# Designing an antibody Fv against the 10 kDa chaperonin

The target is the 10 kDa chaperonin: MNIEPIGERVLITPIIQQSKTAGGIYIPSSAKEERNEGIVAAIGTGNNNTALPINIGDHIIYADCKIEEFTYSNQNYIMLNFKDVIAKITKKT

The starting Fv, with each chain numbered sequentially, is: VH: EVKLLESGPGLVAPSESLSITCTISGFSLTQNSVSWIRQPPGKGLEWLGVIWGDGDTNFNSLFKSRLSITRDNSKSQVFLEMDSLQTDDTAMYYCAKGASNGSILYWGQGTSVTVSS VL: EIVMTQSPKFMSTSIGDRVNITCKATQNVENYVTWYQQKPGQSPQALIFLADIRLTGVPARFTGSGSGTDFTLTINNVKSEDLADYFCLQTESEEYTFGSGTKLEIK

Modelled complex:
Amino acid sequence: MNIEPIGERVLITPIIQQSKTAGGIYIPSSAKEERNEGIVAAIGTGNNNTALPINIGDHIIYADCKIEEFTYSNQNYIMLNFKDVIAKITKKT
Amino acid sequence: EVKLLESGPGLVAPSESLSITCTISGFSLTQNSVSWIRQPPGKGLEWLGVIWGDGDTNFNSLFKSRLSITRDNSKSQVFLEMDSLQTDDTAMYYCAKGASNGSILYWGQGTSVTVSS
Amino acid sequence: EIVMTQSPKFMSTSIGDRVNITCKATQNVENYVTWYQQKPGQSPQALIFLADIRLTGVPARFTGSGSGTDFTLTINNVKSEDLADYFCLQTESEEYTFGSGTKLEIK
Repeated sequence: MNIEPIGERVLITPIIQQSKTAGGIYIPSSAKEERNEGIVAAIGTGNNNTALPINIGDHIIYADCKIEEFTYSNQNYIMLNFKDVIAKITKKT
Repeated sequence: EVKLLESGPGLVAPSESLSITCTISGFSLTQNSVSWIRQPPGKGLEWLGVIWGDGDTNFNSLFKSRLSITRDNSKSQVFLEMDSLQTDDTAMYYCAKGASNGSILYWGQGTSVTVSS
Repeated sequence: EIVMTQSPKFMSTSIGDRVNITCKATQNVENYVTWYQQKPGQSPQALIFLADIRLTGVPARFTGSGSGTDFTLTINNVKSEDLADYFCLQTESEEYTFGSGTKLEIK
């Protein structure tokens, strides 16, 4: 792991949705700005060795918050605090 | 951190049953899936089945009649049972954790099972 | 059952080359494809999941692409440590299926 979040920080790969309506109409980027979602790329150690309740690969929703964006090894990341993680989205058939 | 560790019998006689235990830590069995995968010597990977967080199971149709996957949530253990082993069931057996999107990103180290008289 | 047809089965290449490994699904699997590397004597390790998301710590020379039925793992600037078997896995359906594997050798 080249990026190891400290404390209760969570590193995510943002999900950038390029979508069309059911009729195939292209939705501009500004119409999608309210979706704060990402895939967990790395997890901080938590406080007092208490593990954070998410894992690498999890699909999460986060609050409108101040985020730190950067690119590393040609992949875009967002760093945020776990307190701003709202929910985990799960896939089940 | 997420860990999975397989423990099995090593050697099994033909026509006997196999039992393998996967002991996990760092995640909840009731909110995550665990898959079983095997690899015969020098060959590719075969997905055997999965147990979901709600306890439902799905199996590879080629093995379904011989497989059972169960768990004990209080012990953080998942169990693979396979009946009527033959020599071609000789393989490395792995358990692995699925992420919330279904991707399998965490693997155990595997346990070797040899079926021989 | 969704069959993942992986090619090539075997590839011998030189350091510095670019390698493409493909998986084709018999049905639409969206982006639910993971690529694994398995070095000799080791268990598989994930490189790329959801078709194009590289795990941290995986060198940037590994990239994934594709969606639907056609998926590619690309290794740019191949290095000697890339000697391994490579597999894809689809996890869209209730019965997960691996590709048959690609053995990569370095000249």

All structures and effects on binding described here are computer predictions, not laboratory measurements.

## Heavy CDR-H3 and CDR-H1

Trial 1 makes the mutation heavy S100N in CDR-H3, and predicted binding is reduced. Asparagine replaces a small hydroxyl with a larger amide. Neither design can be placed reliably on the target, so there are no contacts to explain the loss. The starting design remains the template, the best design so far and the one on which the next mutation is made.

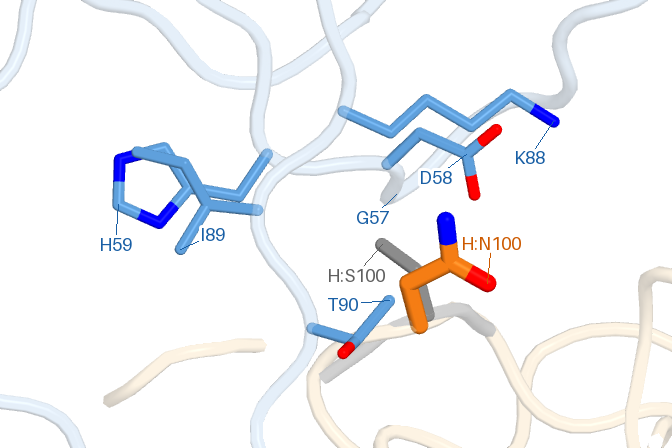
Heavy S100N near target Gly57 to His59 and Lys88 to Thr90, with the old side chain in gray, the new one in orange and target residues in blue. Each close-up shows one of several predicted models, with close polar atoms joined by dashes; the text goes by what most predictions agree on, which may be fewer bonds.

Trial 2, heavy S33D in CDR-H1, is expected to enhance affinity. The Fv now adopts a well-defined position on the target, yet heavy Asp33 makes no consistent contact with it. The benefit may be indirect, through loop shape or overall charge, but the contacts do not tell us. Heavy S33D joins the template.

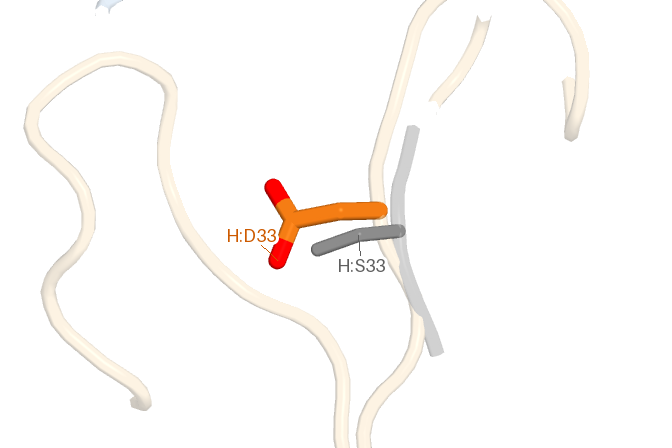
Heavy S33D, with no target residue close enough to be drawn.

## Polar side chains in CDR-L2, CDR-H1 and CDR-H2

In trial 3, light D52N in CDR-L2 leaves predicted binding essentially unchanged. Aspartate only grazes target Gln75, and so does its neutral counterpart, asparagine. The negative charge seems to matter little at such a marginal contact, and the template keeps light Asp52.

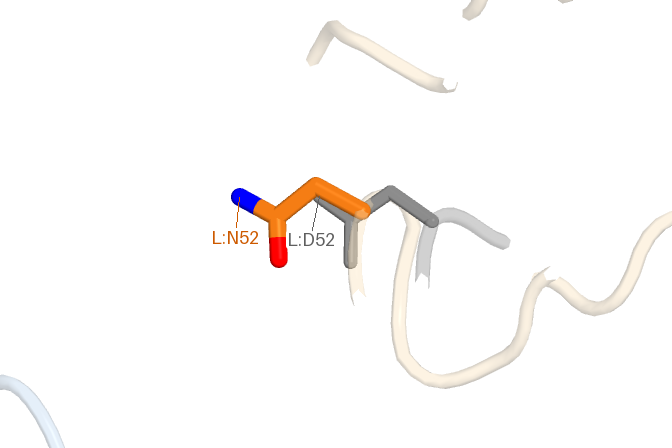
Light D52N, with no target residue within drawing range.

Trial 4 introduces heavy Q31D in CDR-H1, and predicted affinity holds about level. Both residues make only glancing contact with target Lys88. An acid near a lysine might suggest a salt bridge, but none appears in the model. The mutation is not kept.

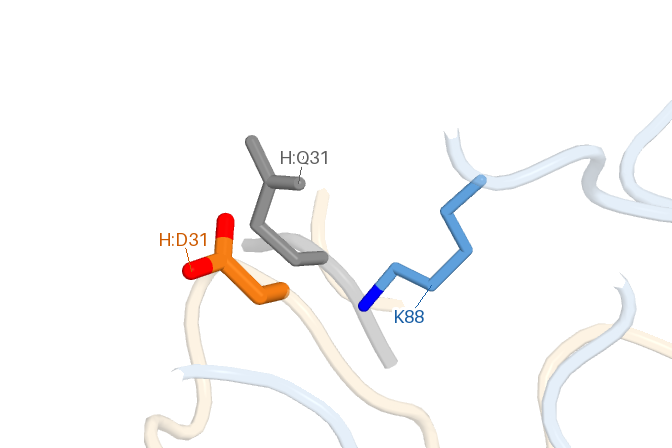
Heavy Q31D beside target Lys88.

With heavy D56E in CDR-H2, trial 5 is expected to bind about as well as the template. Heavy Asp56 forms a salt bridge with target Lys92, and glutamate preserves it despite being one methylene longer. The flexible lysine can probably accommodate either length. Aspartate stays.

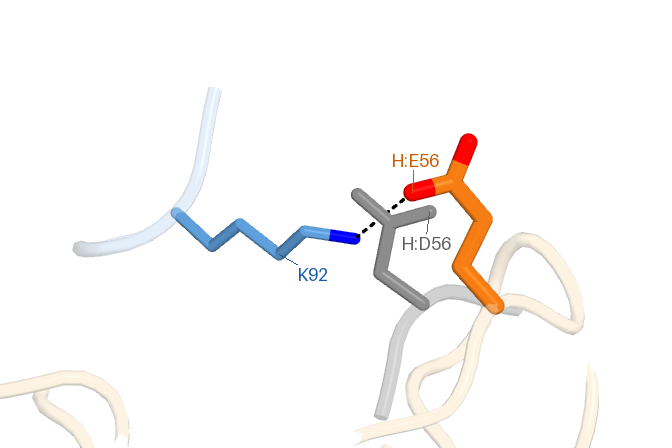
Heavy D56E beside target Lys92.

Trial 6 tests light D52G, and predicted binding is again unchanged. Glycine, like aspartate, lies at the very edge of contact with target Gln75. Together with trial 3, this suggests that neither the charge nor the side chain itself contributes much here. The template is left as it is.

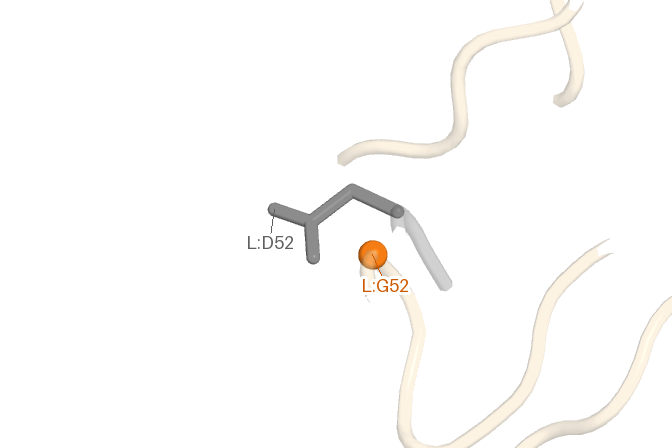
Light D52G, with no target residue near enough to show.

## Along CDR-H3

Trial 7, heavy N101W, is expected to reduce affinity sharply. In the template, the side chain of heavy Asn101 hydrogen-bonds to the backbone of target Gly57. With tryptophan, the model no longer settles on a binding mode. A likely reason is that the bulky indole cannot fit so close to the target's main chain. The mutation is discarded.

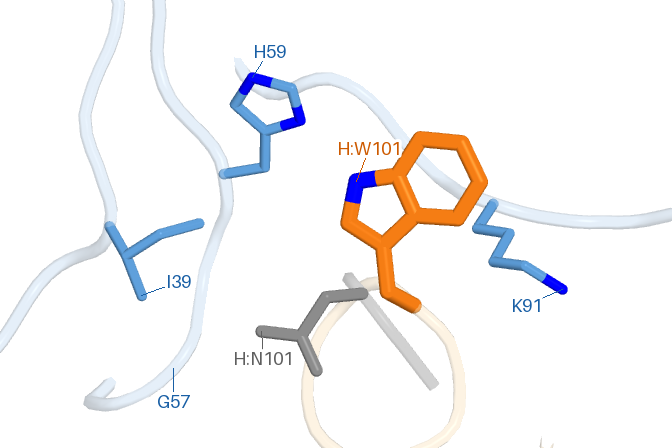
Heavy N101W laid onto the template's pose, near target Ile39, Gly57, His59 and Lys91.

In trial 8, heavy L105F, predicted affinity decreases. Heavy Leu105 packs against target Ile56, whereas the placement of the phenylalanine variant is uncertain. Both side chains are hydrophobic, so the difficulty is probably size or shape: a rigid, flat ring need not fit where a branched aliphatic group does. Leucine is retained.

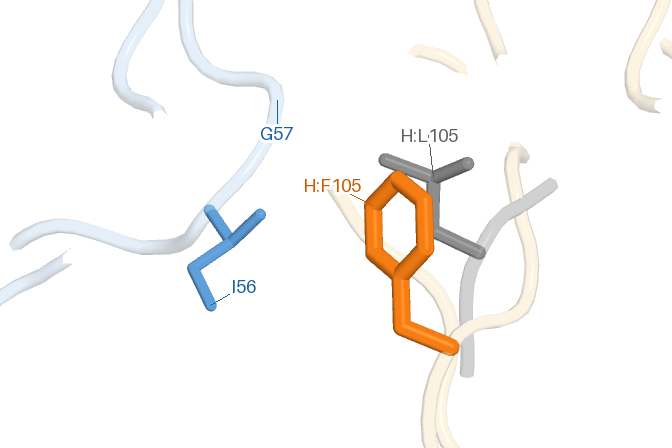
Heavy L105F beside target Ile56 and Gly57.

Trial 9 repeats heavy S100N, now with heavy Asp33 present, and the variant is again expected to be a weaker binder. This time we can see what heavy Ser100 does. Its hydroxyl hydrogen-bonds to the backbone of target His59 and Ile89, and it nestles against target Asp58 and Lys88. Its own backbone bonds to target Asp58 and to the backbone of target Lys91.

The asparagine variant has no dependable placement. Serine appears to fill a tight polar niche with little room for an amide, and it stays in the template.

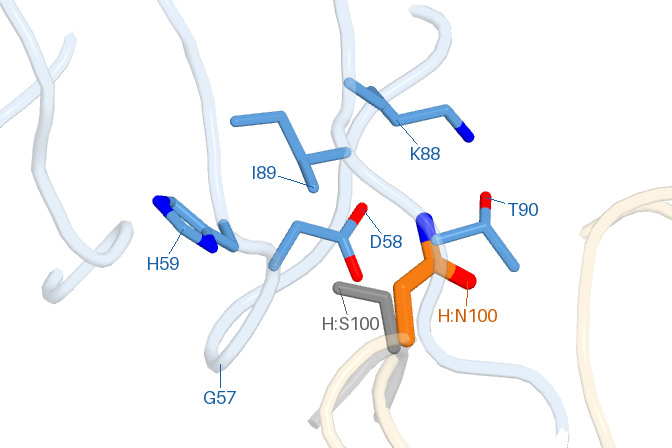
Heavy S100N among target Gly57, Asp58, His59, Lys88, Ile89 and Thr90.

## CDR-H1, CDR-L3 and CDR-L1

Trial 10 makes heavy F27L in CDR-H1, with no appreciable change in predicted binding. Heavy Phe27 only brushes target Asn55, and leucine has no lasting contact with the target. Nearby, heavy Asn32 gains a hydrogen bond to target Asn55. These differences may be minor or may offset each other, and the mutation is not adopted.

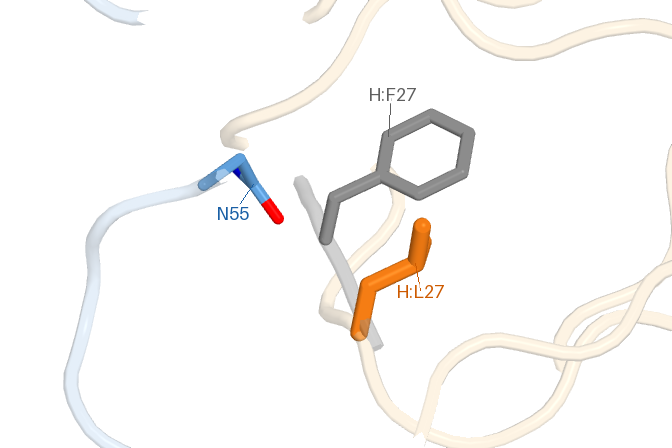
Heavy F27L near target Asn55.

In trial 11, light E94A in CDR-L3, predicted binding is improved. Light Glu94 has no stable partner on the target, while alanine makes faint contact with target Thr93. The backbone of neighboring light Ser93 gains a hydrogen bond to that threonine, although light Ile53 loses its packing against target Thr13. Removing a long, charged side chain may let the loop sit more closely against the end of the target chain. Light E94A is carried forward.

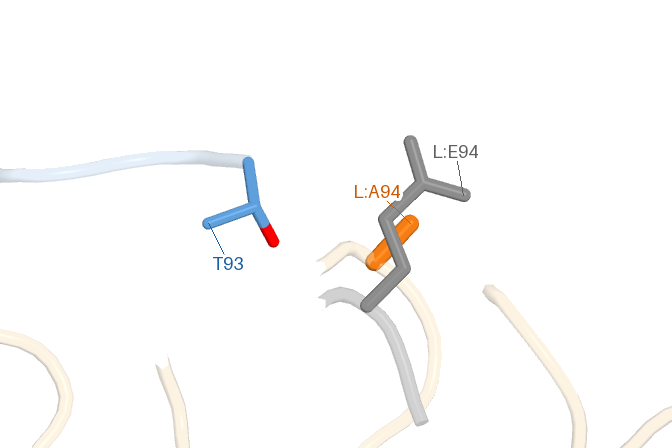
Light E94A near target Thr93.

Trial 12, heavy G26T in CDR-H1, is expected to reduce affinity. The backbone of heavy Gly26 hydrogen-bonds to target Asn55, and threonine loses this contact. Heavy Asn32 picks up a bond to the same target residue, apparently without making up the difference. Glycine allows backbone angles that a β-branched residue disfavors, so the loop may be changing shape. The template keeps glycine.

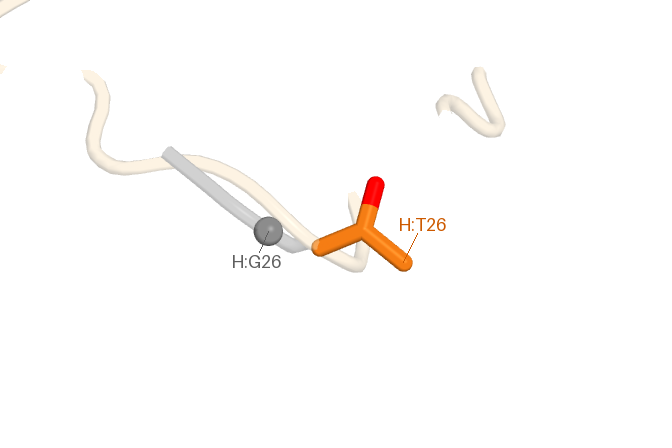
Heavy G26T, with no target residue close enough to appear.

Light Y32D in CDR-L1 is trial 13, and predicted affinity decreases. Light Tyr32 lies against target Lys91, and aspartate replaces that packing with a salt bridge. Light Glu92 also gains a salt bridge to this lysine, but loses its backbone hydrogen bond to it.

New charge pairs need not be a net gain. Exposed salt bridges compete with water, while an aromatic ring can cover the hydrocarbon part of a lysine. Here the packing and the backbone bond seem to be worth more, and tyrosine stays.

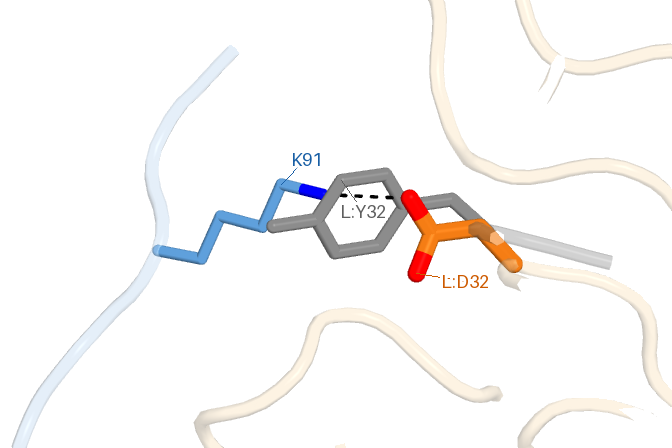
Light Y32D beside target Lys91.

## CDR-H3 and the neighboring loops

Trial 14 places heavy A99L in CDR-H3, and the variant is expected to be a much weaker binder. Heavy Ala99 rests on target Gly57; with leucine, no reliable arrangement of the complex emerges. Because glycine has no side chain, alanine can lie right against the target backbone. Leucine probably forces the two surfaces apart, and it is rejected.

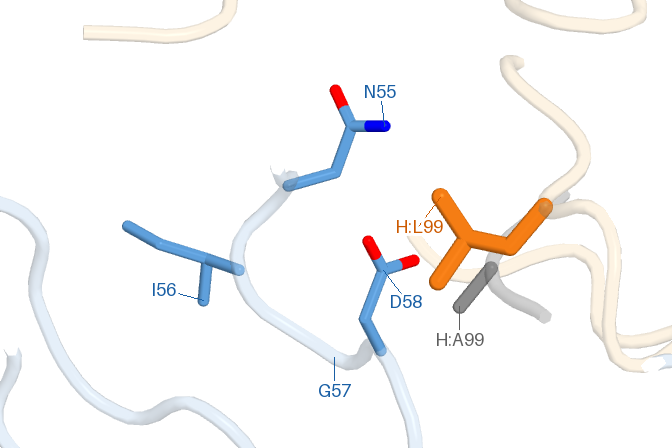
Heavy A99L near target Asn55, Ile56, Gly57 and Asp58.

In trial 15, light T56I in CDR-L2, predicted affinity increases. Light Thr56 packs against target Ala41 and Tyr77. Isoleucine keeps those contacts and extends to target Asn2 and Ile3. It shares threonine's β-branching but is larger and nonpolar, which plausibly suits this largely hydrophobic patch. Light T56I enters the template.

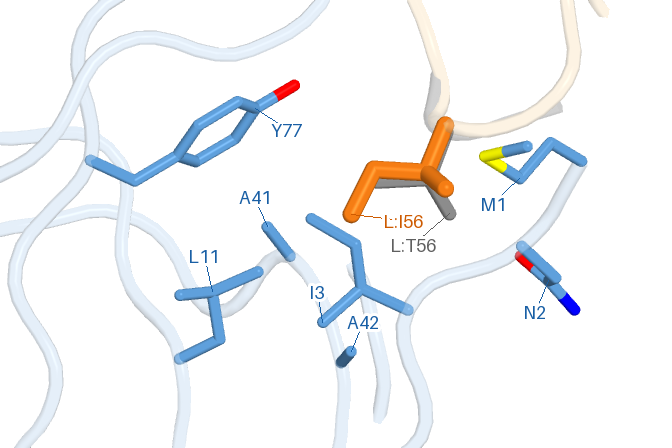
Light T56I among target residues including Asn2, Ile3, Leu11, Ala41 and Tyr77.

Trial 16 tries light T91G in CDR-L3, and predicted binding is reduced. The backbone at this position hydrogen-bonds to target Lys91 both before and after, so the contacts do not account for the result. One possibility is that glycine loosens a loop that threonine helps to hold in shape. Threonine is kept.

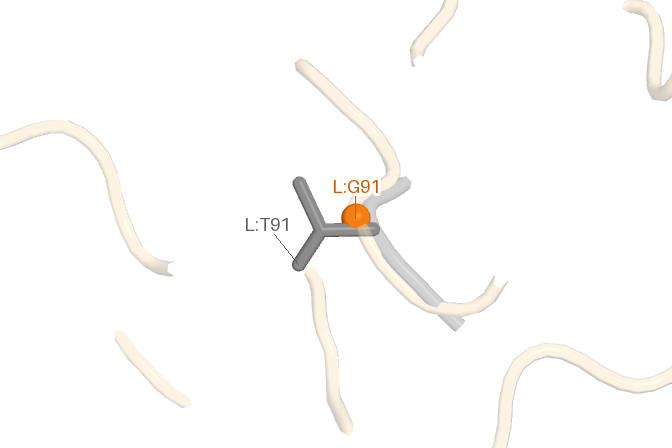
Light T91G, with no target residue near enough to be drawn.

Trial 17, heavy N101S in CDR-H3, is expected to enhance affinity greatly. Like asparagine, serine uses its side chain to hydrogen-bond to the backbone of target Gly57. It also forms a main-chain to main-chain bond with that glycine, and adjacent heavy Ser100 gains packing against target Thr90. The shorter side chain seems to let the loop draw closer, a reading that also fits the large loss with tryptophan in trial 7. Heavy N101S is added to the template.

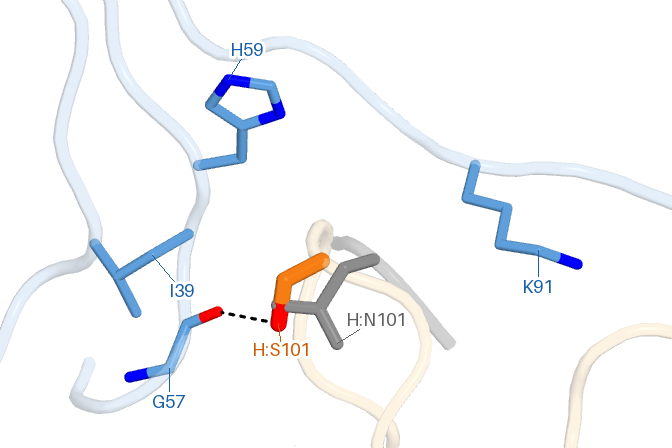
Heavy N101S near target Ile39, Gly57, His59 and Lys91.

Trial 18 makes heavy Q31E in CDR-H1, and predicted affinity stays about the same. In this template, heavy Gln31 hydrogen-bonds to target Lys88 through its backbone, and glutamate does likewise. As with aspartate in trial 4, no salt bridge forms, which suggests that the side chain plays little part. The mutation is not kept.

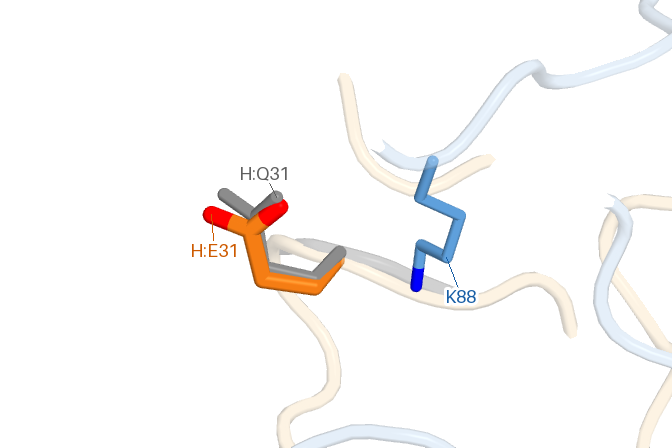
Heavy Q31E beside target Lys88.

## The interface as a whole

The best design comes from trial 17. It carries heavy S33D and N101S with light T56I and E94A, and is expected to be a much stronger binder than the starting Fv, with a confidently modelled interface.

Its sequence is: VH: EVKLLESGPGLVAPSESLSITCTISGFSLTQNDVSWIRQPPGKGLEWLGVIWGDGDTNFNSLFKSRLSITRDNSKSQVFLEMDSLQTDDTAMYYCAKGASSGSILYWGQGTSVTVSS VL: EIVMTQSPKFMSTSIGDRVNITCKATQNVENYVTWYQQKPGQSPQALIFLADIRLIGVPARFTGSGSGTDFTLTINNVKSEDLADYFCLQTESAEYTFGSGTKLEIK

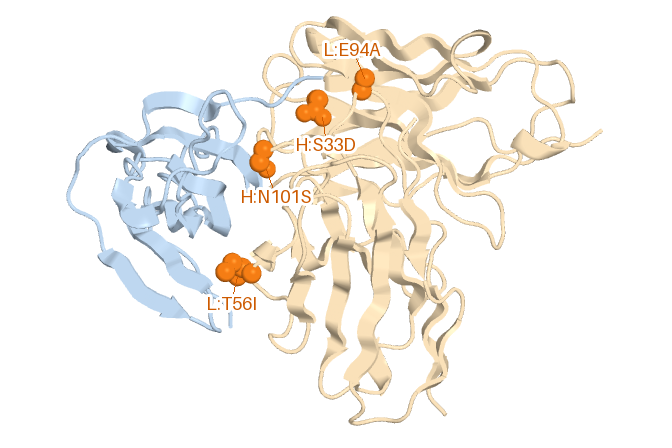
The final complex, with the target in pale blue, the binder in pale orange and side chains that differ from the start as orange spheres.

Above all, the predictions favor small residues in CDR-H3 against target Gly57 to His59 and Lys88 to Lys91. Heavy Ala99 supplies close packing, while heavy Ser100 and Ser101 offer short hydroxyl side chains that bond to the target backbone. Nearby, aliphatic heavy Leu105 suits target Ile56.

Around CDR-L2, they favor nonpolar packing. Light Ile56 meets target Asn2, Ala41 and Tyr77, and light Phe49, Leu50 and Ile53, none of them varied here, cover target Ile39. Near the end of the target chain, Lys91 is held by aromatic light Tyr32 and the backbones of light Thr91 and Glu92, with alanine preferred to glutamate at light 94. Target Lys92 lies against heavy Trp52 and pairs with acids at heavy 54 and 56, where the latter can be aspartate or glutamate. Aspartate is also favored at heavy 33, although no direct contact explains why.

The predictions argue against adding bulk at heavy 99, 100, 101 or 105, trading the ring of light Tyr32 for an acid, replacing heavy Gly26 with threonine, or cutting light Thr91 back to glycine. The substitutions tried at heavy 27, heavy 31 and light 52 offer no predicted gain.